Tuning a helical minibinder against a bacterial hemerythrin

The starting design is a 63-residue minibinder that lays its second and third helices against a hemerythrin from Chitinophagaceae. Every structure and outcome here comes from computation, and none has been measured in a lab.

Target sequence: MKRSPALVPLSKDHHHGLLQCWKIRYGLSHHIPLERISAYVLFSFDNELEDHFQLEEHFVFTLLPDDHPMRVRAVRQHATLRSIVERLQHARLDGNLLHGFADELDDHIRFEEREMFPYIEKISTEEALSELEKRIDAGWRQPVAQWEDEFWLNKGGL

Starting binder: QFSRRLRRLLRRLRRRFPNITEYVIELLASFYELFYGDDDDDVDDEDEEYMFEFFEEYVREVQ

Computed backbone of the complex, before any changes:
């Protein structure tokens, strides 16, 4: 099943999203201080994930009716992830909160790639997908900020 | 069973990173299958090269 050109940029974002989930889980399992992991999550959200979510909410989810189960689930998952980010900014840090973020993001990416995106591609006309491609291409931006605290790397004698 | 393109990608990766572990190989294979499934007919050379670049980035991050 070839991904529609309209959704390819978002699927590429999902590649990096799965790597982000791995990095969070690595930090937790190796007892990296929670503030370092949290800072990474906040950076990744502000510089990559929020823009990705906005494109989906404005242009992809709207291809489904408001009450469609896949749209309802995707919107809820975005809201859950945003809620966790807000808690990371304003509440006491908790490893369970960071685990919850990685698990929800992983589940959300897999849901979109295996269920929602294929369904949208199946039900959409070529004209609708062509218009979607234009909207995504106009709105999608390559992240330019660099994260420096690579706590997941084995830098020889860290 | 890995697809032909995936097997080719993994052979390139093993040459690039001779010390890569089987755990990392299996993880990357699962990502490939998530994004492209089992059907090589829908994967073109540009997709394959993008995925190889992602695999390189991932191995540098993991190992």
């Amino acid at each position: 099943m070839k991904r529609s050109p309209a959704l390819v940029p978002l699927s590429k974002d999902h590649h990096h999203g799965l790597l982000q989930c791995w990095k969070i889980r690595y930090g937790l399992s190796h007892h990296i201080p929670l503030e370092r992991i949290s800072a990474y999550v906040l950076f990744s959200f502000d510089n990559e994930l929020e823009d990705h979510f906005q494109l989906e909410e404005h242009f992809v989810f709207t291809l489904l009716p408001d009450d469609h189960p896949m749209r309802v689930r995707a919107v809820r998952q975005h809201a859950t992830l945003r809620s966790i980010v807000e808690r990371l900014q304003h509440a006491r840090l908790d490893g369970n909160l960071l685990h919850g973020f990685a698990d929800e993001l992983d589940d959300h990416i897999r849901f979109e790639e295996r269920e929602m995106f294929p369904y949208i591609e199946k039900i959409s006309t070529e004209e609708a997908l062509s218009e979607l491609e234009k909207r995504i291409d106009a709105g999608w931006r390559q992240p330019v900020a660099q994260w420096e605290d690579e706590f997941w790397l084995n830098k020889g004698g860290l | 069973q890995f697809s032909r393109r995936l097997r080719r990608l993994l052979r390139r990766l093993r040459r690039r990173f001779p010390n890569i572990t089987e755990y990392v190989i299996e993880l990357l294979a699962s990502f490939y299958e998530l994004f492209y499934g089992d059907d090589d007919d829908d994967v073109d050379d540009e997709d394959e090269e993008y995925m190889f670049e992602f695999f390189e980035e991932y191995v540098r991050e993991v190992q």

On the binder's second helix, Phe31, Leu34 and Phe35 face the target between its Leu18 and Arg114. The third helix runs past the target's His15, Leu19 and Trp22, and a string of binder aspartates meets the target's N-terminus. Each trial makes a few swaps in the parent, meaning the best design so far. Swapped residues always belong to the binder.

Trial 1. Phe35His/Asp44Glu. Phe35 rests against the target's His14, His15, Leu18 and Glu113, while Asp44 forms a salt bridge with its Lys2. The variant ranks far lower, and the model cannot place it reliably. Glutamate keeps the charge at 44, so the smaller, more polar ring at 35 is the likelier cause.

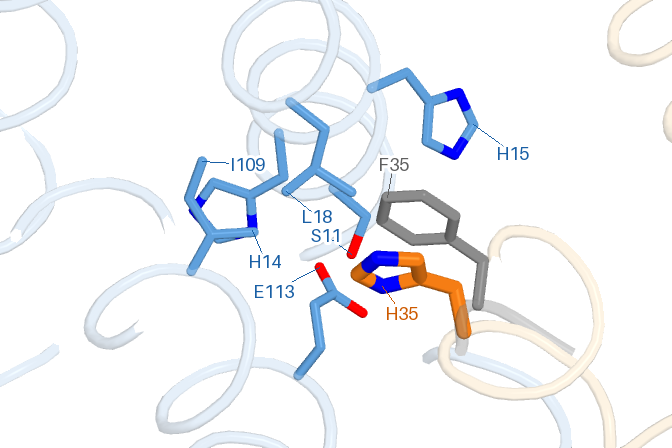
Phe35His overlaid on the parent's pose near His14, His15, Leu18 and Glu113, with the old side chain gray, the new one orange and target residues blue. These views use one predicted model apiece and draw its polar contacts as dashes; the text follows the consensus of the predictions, so the two can differ.

Trial 2. Phe35Leu/Asp39Phe/Glu57Leu. Phe35 again loses its ring, along with two acids: Asp39 has no lasting contact, and Glu57 only grazes the target's His16 and Leu19. Binding is predicted to diminish sharply, and no dependable pose emerges. Since the acids touch so little, leucine may be a poor stand-in for the broad, flat phenylalanine.

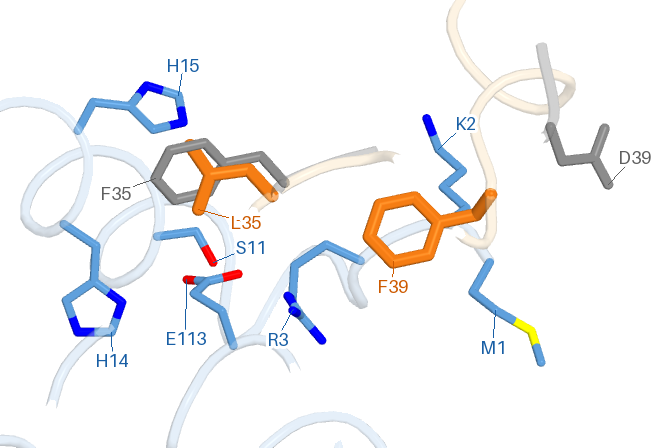
Phe35Leu and Asp39Phe overlaid on the parent's pose, with the target's Met1, Lys2, His14, His15 and Glu113.

Trial 3. Phe35Tyr/Glu61Leu. This adds a hydroxyl to the ring beside the target's His14 and His15, and removes a glutamate that pairs with its Lys23 and hydrogen-bonds to its Trp152. By the model, the result is much less likely to bind. Its placement is uncertain, and either a crowded hydroxyl or the missing salt bridge could be responsible.

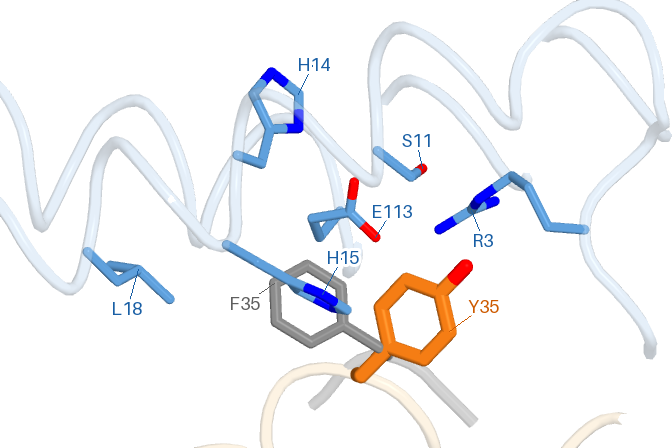
Phe35Tyr among the target's Ser11, His14, His15, Leu18 and Glu113.

Trial 4. Asp44Tyr/Tyr50Glu/Val62Trp. In the parent, Asp44 pairs with the target's Lys2, Tyr50 lies against Lys12 and hydrogen-bonds to His15, and Val62 touches Trp22. The combination ranks far lower and has no trustworthy pose. With a salt bridge gone, a ring removed and bulk added, the loss cannot be pinned on one swap.

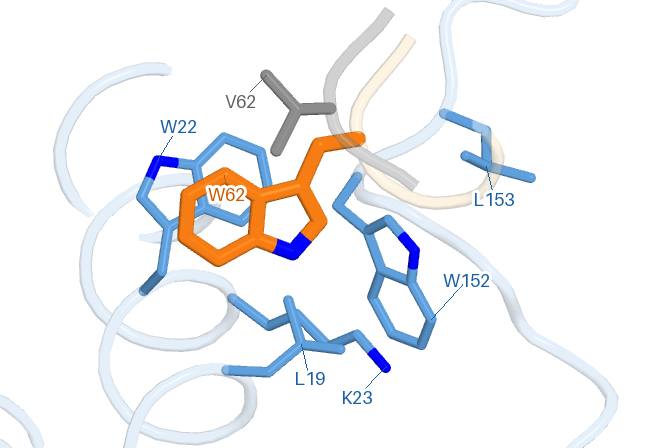
Val62Trp overlaid on the parent's pose, beside the target's Leu19, Trp22, Lys23 and Trp152.

Trial 5. Asp47Trp/Met51Thr. Asp47 is another partner of the target's Lys2, and Met51 leans on its His15. Predicted binding is about the same, so the parent stays. Trp47 spreads across the target's Val8, Ser11, Lys12 and His15, while Thr51 makes no lasting contact and binder Asp42 loses hydrogen bonds to the N-terminus. The gains and losses may simply cancel.

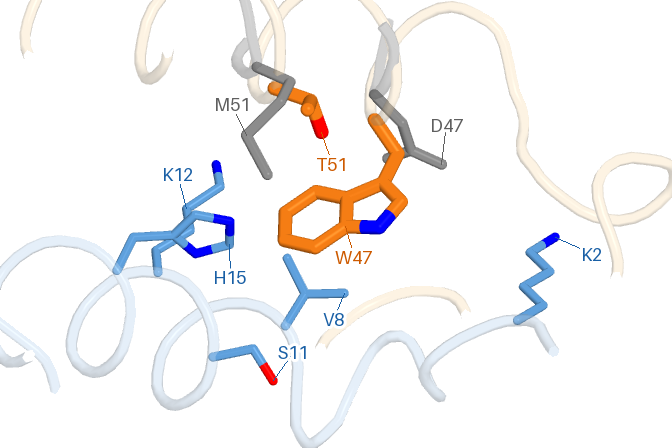
Asp47Trp and Met51Thr with the target's Lys2, Val8, Ser11, Lys12 and His15.

Trial 6. Phe31Leu/Phe35Asn. Both phenylalanines touch the target's Leu18, and Phe35 also reaches His14, His15 and Glu113. Replacing them is predicted to diminish binding greatly, and the model finds no convincing arrangement. A short, polar asparagine probably leaves much of the ring's space empty, though the swap at 31 may contribute.

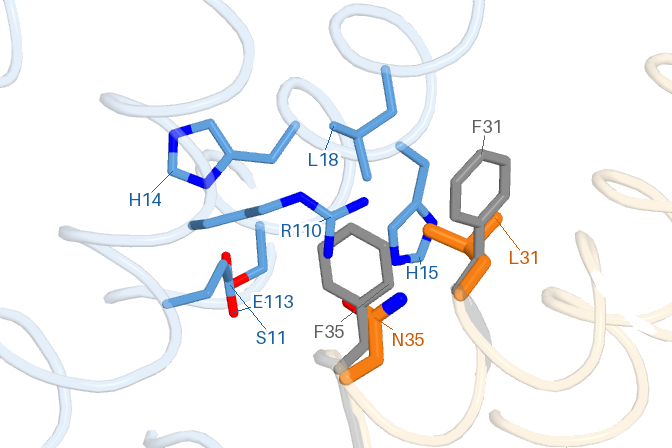
Phe31Leu and Phe35Asn overlaid on the parent's pose, near the target's His14, His15, Leu18 and Glu113.

Trial 7. Tyr50Glu/Val62Leu. Tyr50 contacts the target's Lys12 and His15, and Val62 its Trp22. The variant ranks about level with the parent and is not kept. Glu50 trades the ring's contacts for a salt bridge to Lys12, and the longer Leu62 reaches Leu19 as well as Trp22. Glutamate is thus tolerable at 50 here, which shifts suspicion in trial 4 toward the other swaps.

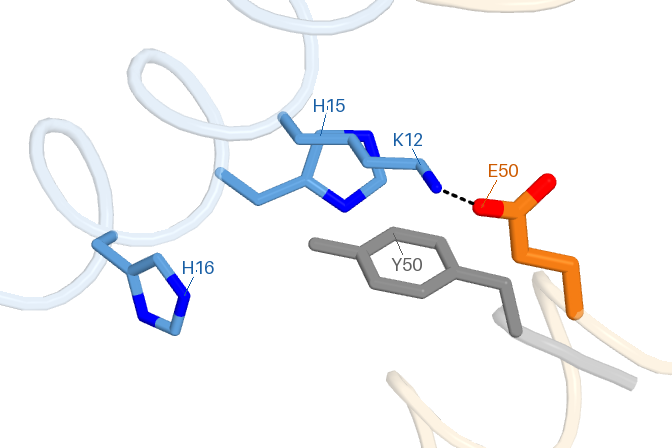
Tyr50Glu beside the target's Lys12, His15 and His16.

Trial 8. Leu34Phe/Arg60Lys. Leu34 nestles against the target's Arg110, Glu113 and Arg114, whereas Arg60 just brushes its Leu153. This pair is less likely to bind, by the model, and its pose is unresolved. Lysine is a mild change at the fringe, so the extra bulk at 34 seems the better explanation.

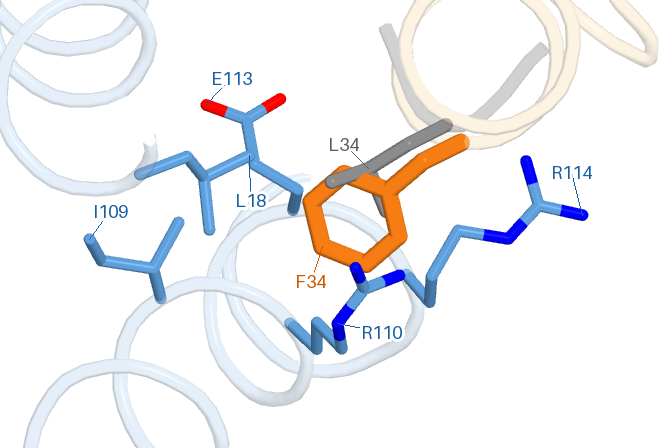
Leu34Phe overlaid on the parent's pose, with the target's Leu18, Arg110, Glu113 and Arg114.

Trial 9. Leu34Arg/Asp47Arg. Leu34 sits by the target's Arg110 and Arg114, and Asp47 pairs with its Lys2. The variant ranks far lower, with no reliable docking. Both swaps put positive charge where the target is already positive, so repulsion is a plausible cause.

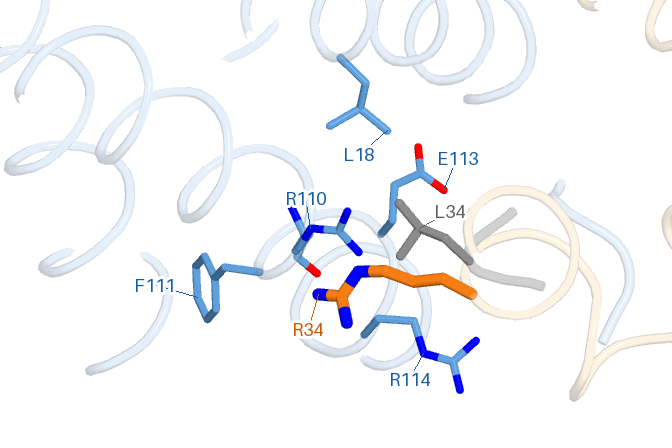
Leu34Arg overlaid on the parent's pose, facing the target's Arg110, Glu113 and Arg114.

Trial 10. Phe31Tyr/Leu34Phe/Asp42Asn. Phe31 touches the target's Leu18, Leu34 meets Arg110, Glu113 and Arg114, and Asp42 hydrogen-bonds to the backbone of Met1 and Lys2. Together the swaps are predicted to diminish binding. Tyr31 and Phe34 keep the same neighbors, and Asn42 stays close but loses the hydrogen bonds. That loss may matter, and Phe34, which also appeared in trial 8, gains no new partner for its size.

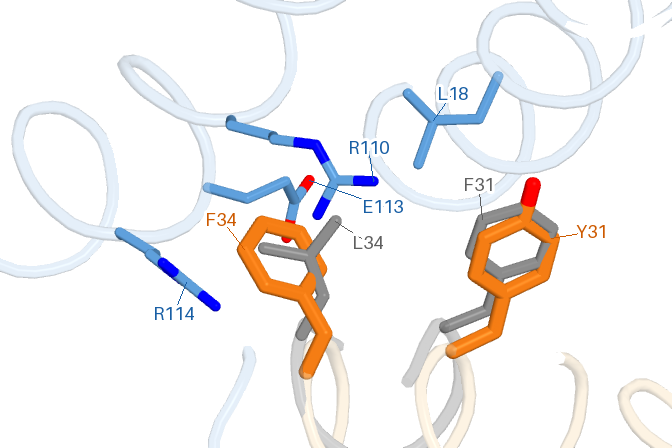
Phe31Tyr and Leu34Phe against the target's Leu18, Arg110, Glu113 and Arg114.

Trial 11. Tyr23Glu/Leu34Val. Tyr23 only skims the target's Trp22, while Leu34 lies against Arg110, Glu113 and Arg114. The model finds this design much more likely to bind, and it becomes the parent. Glu23 has no steady partner, but Val34 now touches Leu18 along with Arg110 and Glu113. Binder Leu27 also comes to rest on Trp22, and Phe31 on Leu19. A smaller side chain at 34 may let the helix settle more snugly, although the two swaps are never tested apart.

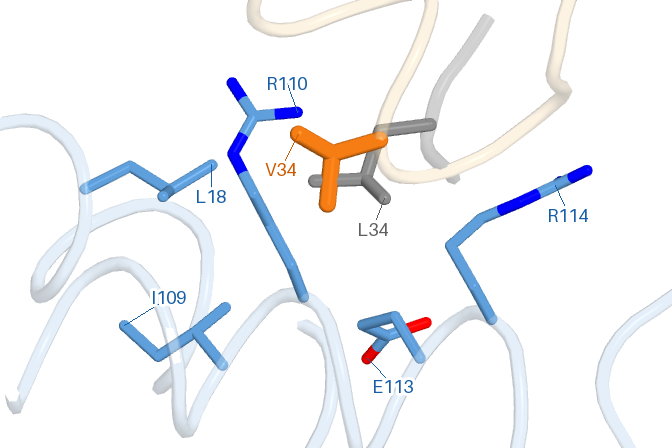
Leu34Val with the target's Leu18, Arg110, Glu113 and Arg114.

Trial 12. Phe35Asn/Asp44Ser/Val62Leu. These replace the ring beside the target's His14 and His15, an acid paired with its Lys2, and the valine on its Trp22. The variant ranks far below the new parent and cannot be placed with confidence. Leu62 was tolerated in trial 7, so the likely trouble is Asn35, the lost salt bridge, or both.

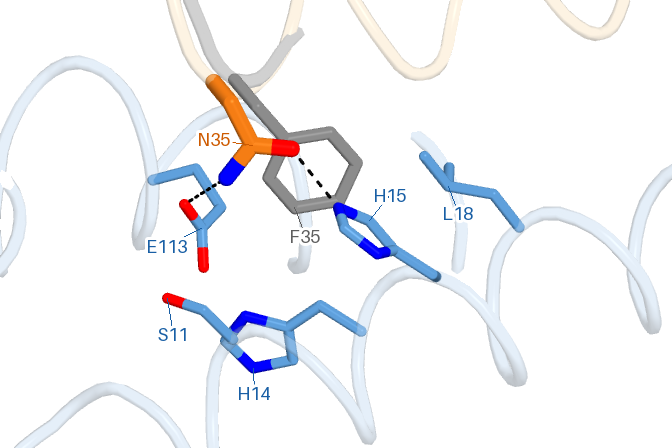
Phe35Asn near the target's Ser11, His14, His15, Leu18 and Glu113.

Trial 13. Glu33Met/Glu57Gln. In the current parent, Glu33 forms a salt bridge with the target's Arg110, and Glu57 hydrogen-bonds to its His16. Neutralizing both is predicted to diminish binding. Met33 makes only glancing contact with Arg114, as does Gln57 with His16. The two acids appear to supply useful polar links, though their shares cannot be separated.

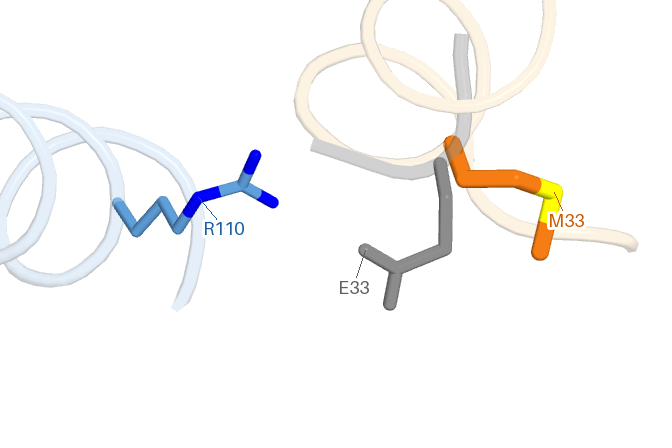
Glu33Met beside the target's Arg110.

Trial 14. Phe35Met/Asp47Tyr/Glu61Arg. Phe35 sits by the target's His14, His15 and Leu18, while Asp47 and Glu61 pair with its Lys2 and Lys23. This design is far less likely to bind, by the model. Met35 keeps the ring's neighbors and adds Ser11, Tyr47 hardly engages, and Arg61 finds Glu150 but gives up Lys23, Leu19 and Trp152. The lost lysine pairings may account for the drop, or flexible methionine may fit less well than a rigid ring.

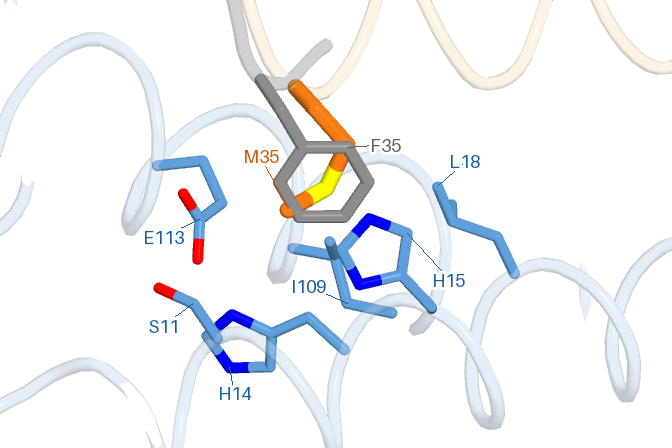
Phe35Met among the target's Ser11, His14, His15, Leu18 and Glu113.

Trial 15. Val34Glu/Glu46Asp/Val62Phe. Val34 touches the target's Leu18, Arg110 and Glu113, Glu46 is in faint contact with Lys2, and Val62 meets Trp22. The trio ranks far lower, and its position on the target is unclear. Glu34 would bring a charge against greasy Leu18 and acidic Glu113. An aromatic ring may also be too large at 62, as in trial 4.

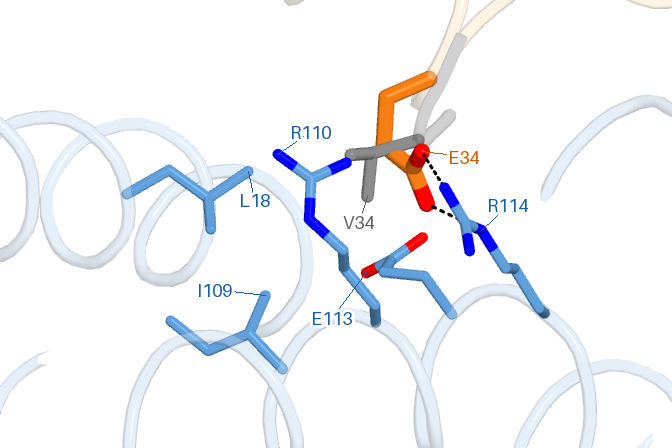
Val34Glu with the target's Leu18, Arg110, Glu113 and Arg114.

Trial 16. Leu27Phe/Phe31Asp. Leu27 rests on the target's Trp22, and Phe31, a helical turn away, covers its Leu18 and Leu19. The pair is predicted to boost binding and becomes the parent. Phe27 now spans Leu18, Leu19 and Trp22, and Asp31 hydrogen-bonds to His15. The swaps look complementary: one ring takes over the hydrophobic patch, leaving position 31 free to offer the histidine a polar partner.

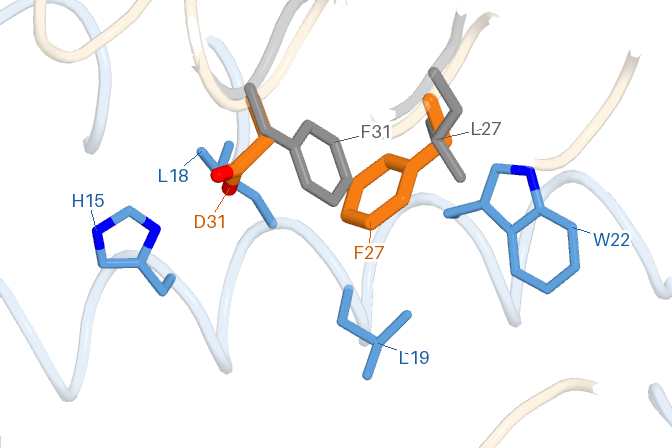
Leu27Phe and Phe31Asp with the target's His15, Leu18, Leu19 and Trp22.

Trial 17. Phe54Ile/Tyr58Phe/Val62Leu. Phe54 touches the target's Lys12 and His15, Tyr58 lies on His15 and Leu19 and hydrogen-bonds to the histidine, and Val62 meets Trp22 and Trp152. The variant ranks higher and is kept. Ile54 retains its neighbors, Phe58 loses the hydrogen bonds but adds His16, and Leu62 extends to Leu19. With Asp31 already bonding to His15, the tyrosine hydroxyl may be dispensable. Leu62 brought no net gain in trial 7, so the benefit may depend on the swaps around it.

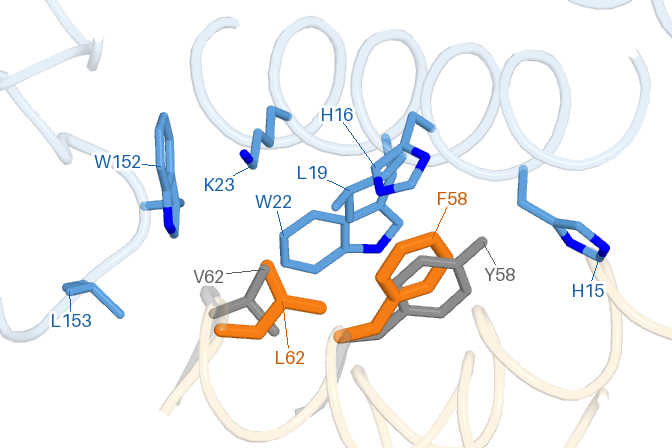
Tyr58Phe and Val62Leu along the target's His15, His16, Leu19, Trp22 and Trp152.

The best design overall is the one from trial 17, carrying Tyr23Glu/Leu27Phe/Phe31Asp/Leu34Val/Phe54Ile/Tyr58Phe/Val62Leu. It ranks far higher than the start, and the model is confident about its interface, where Glu23 now lies against the target's Trp22 and Tyr26.

Final binder: QFSRRLRRLLRRLRRRFPNITEEVIEFLASDYEVFYGDDDDDVDDEDEEYMFEIFEEFVRELQ

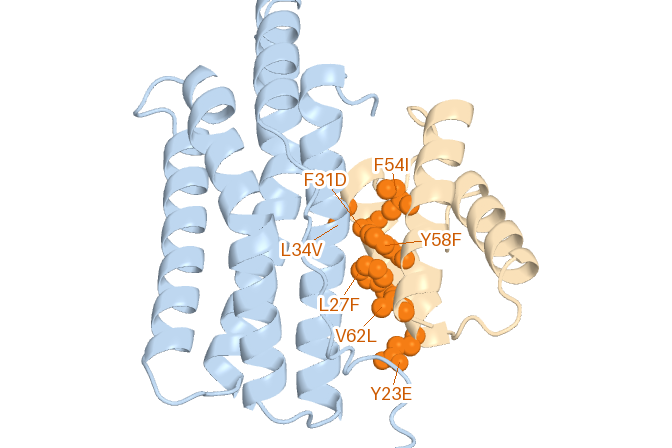
The final complex, with the target pale blue, the binder pale orange and side chains that differ from the start as orange spheres.

The predictions favor a hydrophobic cover over the target's Leu18, Leu19 and Trp22, supplied by phenylalanine at binder positions 27 and 58, leucine at 62 and compact valine at 34. They favor phenylalanine at 35, beside His14 and His15: every variant that replaced it ranked far lower, though each also carried other swaps. The target's His15 is a hub, with binder Asp31 hydrogen-bonding to it and Tyr50, Met51, Ile54 and Phe58 gathered around it.

At the rim, the predictions favor acids facing the target's positive charges: Glu33 for Arg110 and Arg114, Glu61 for Lys23, and Asp44, Glu46 and Asp47 for Lys2. Positions 47 and 50 show some latitude. The choices to avoid, judging from these combined swaps, are bulk or charge at 34, large aromatics at 62, and arginine at 47 or 61, where the target presents a lysine.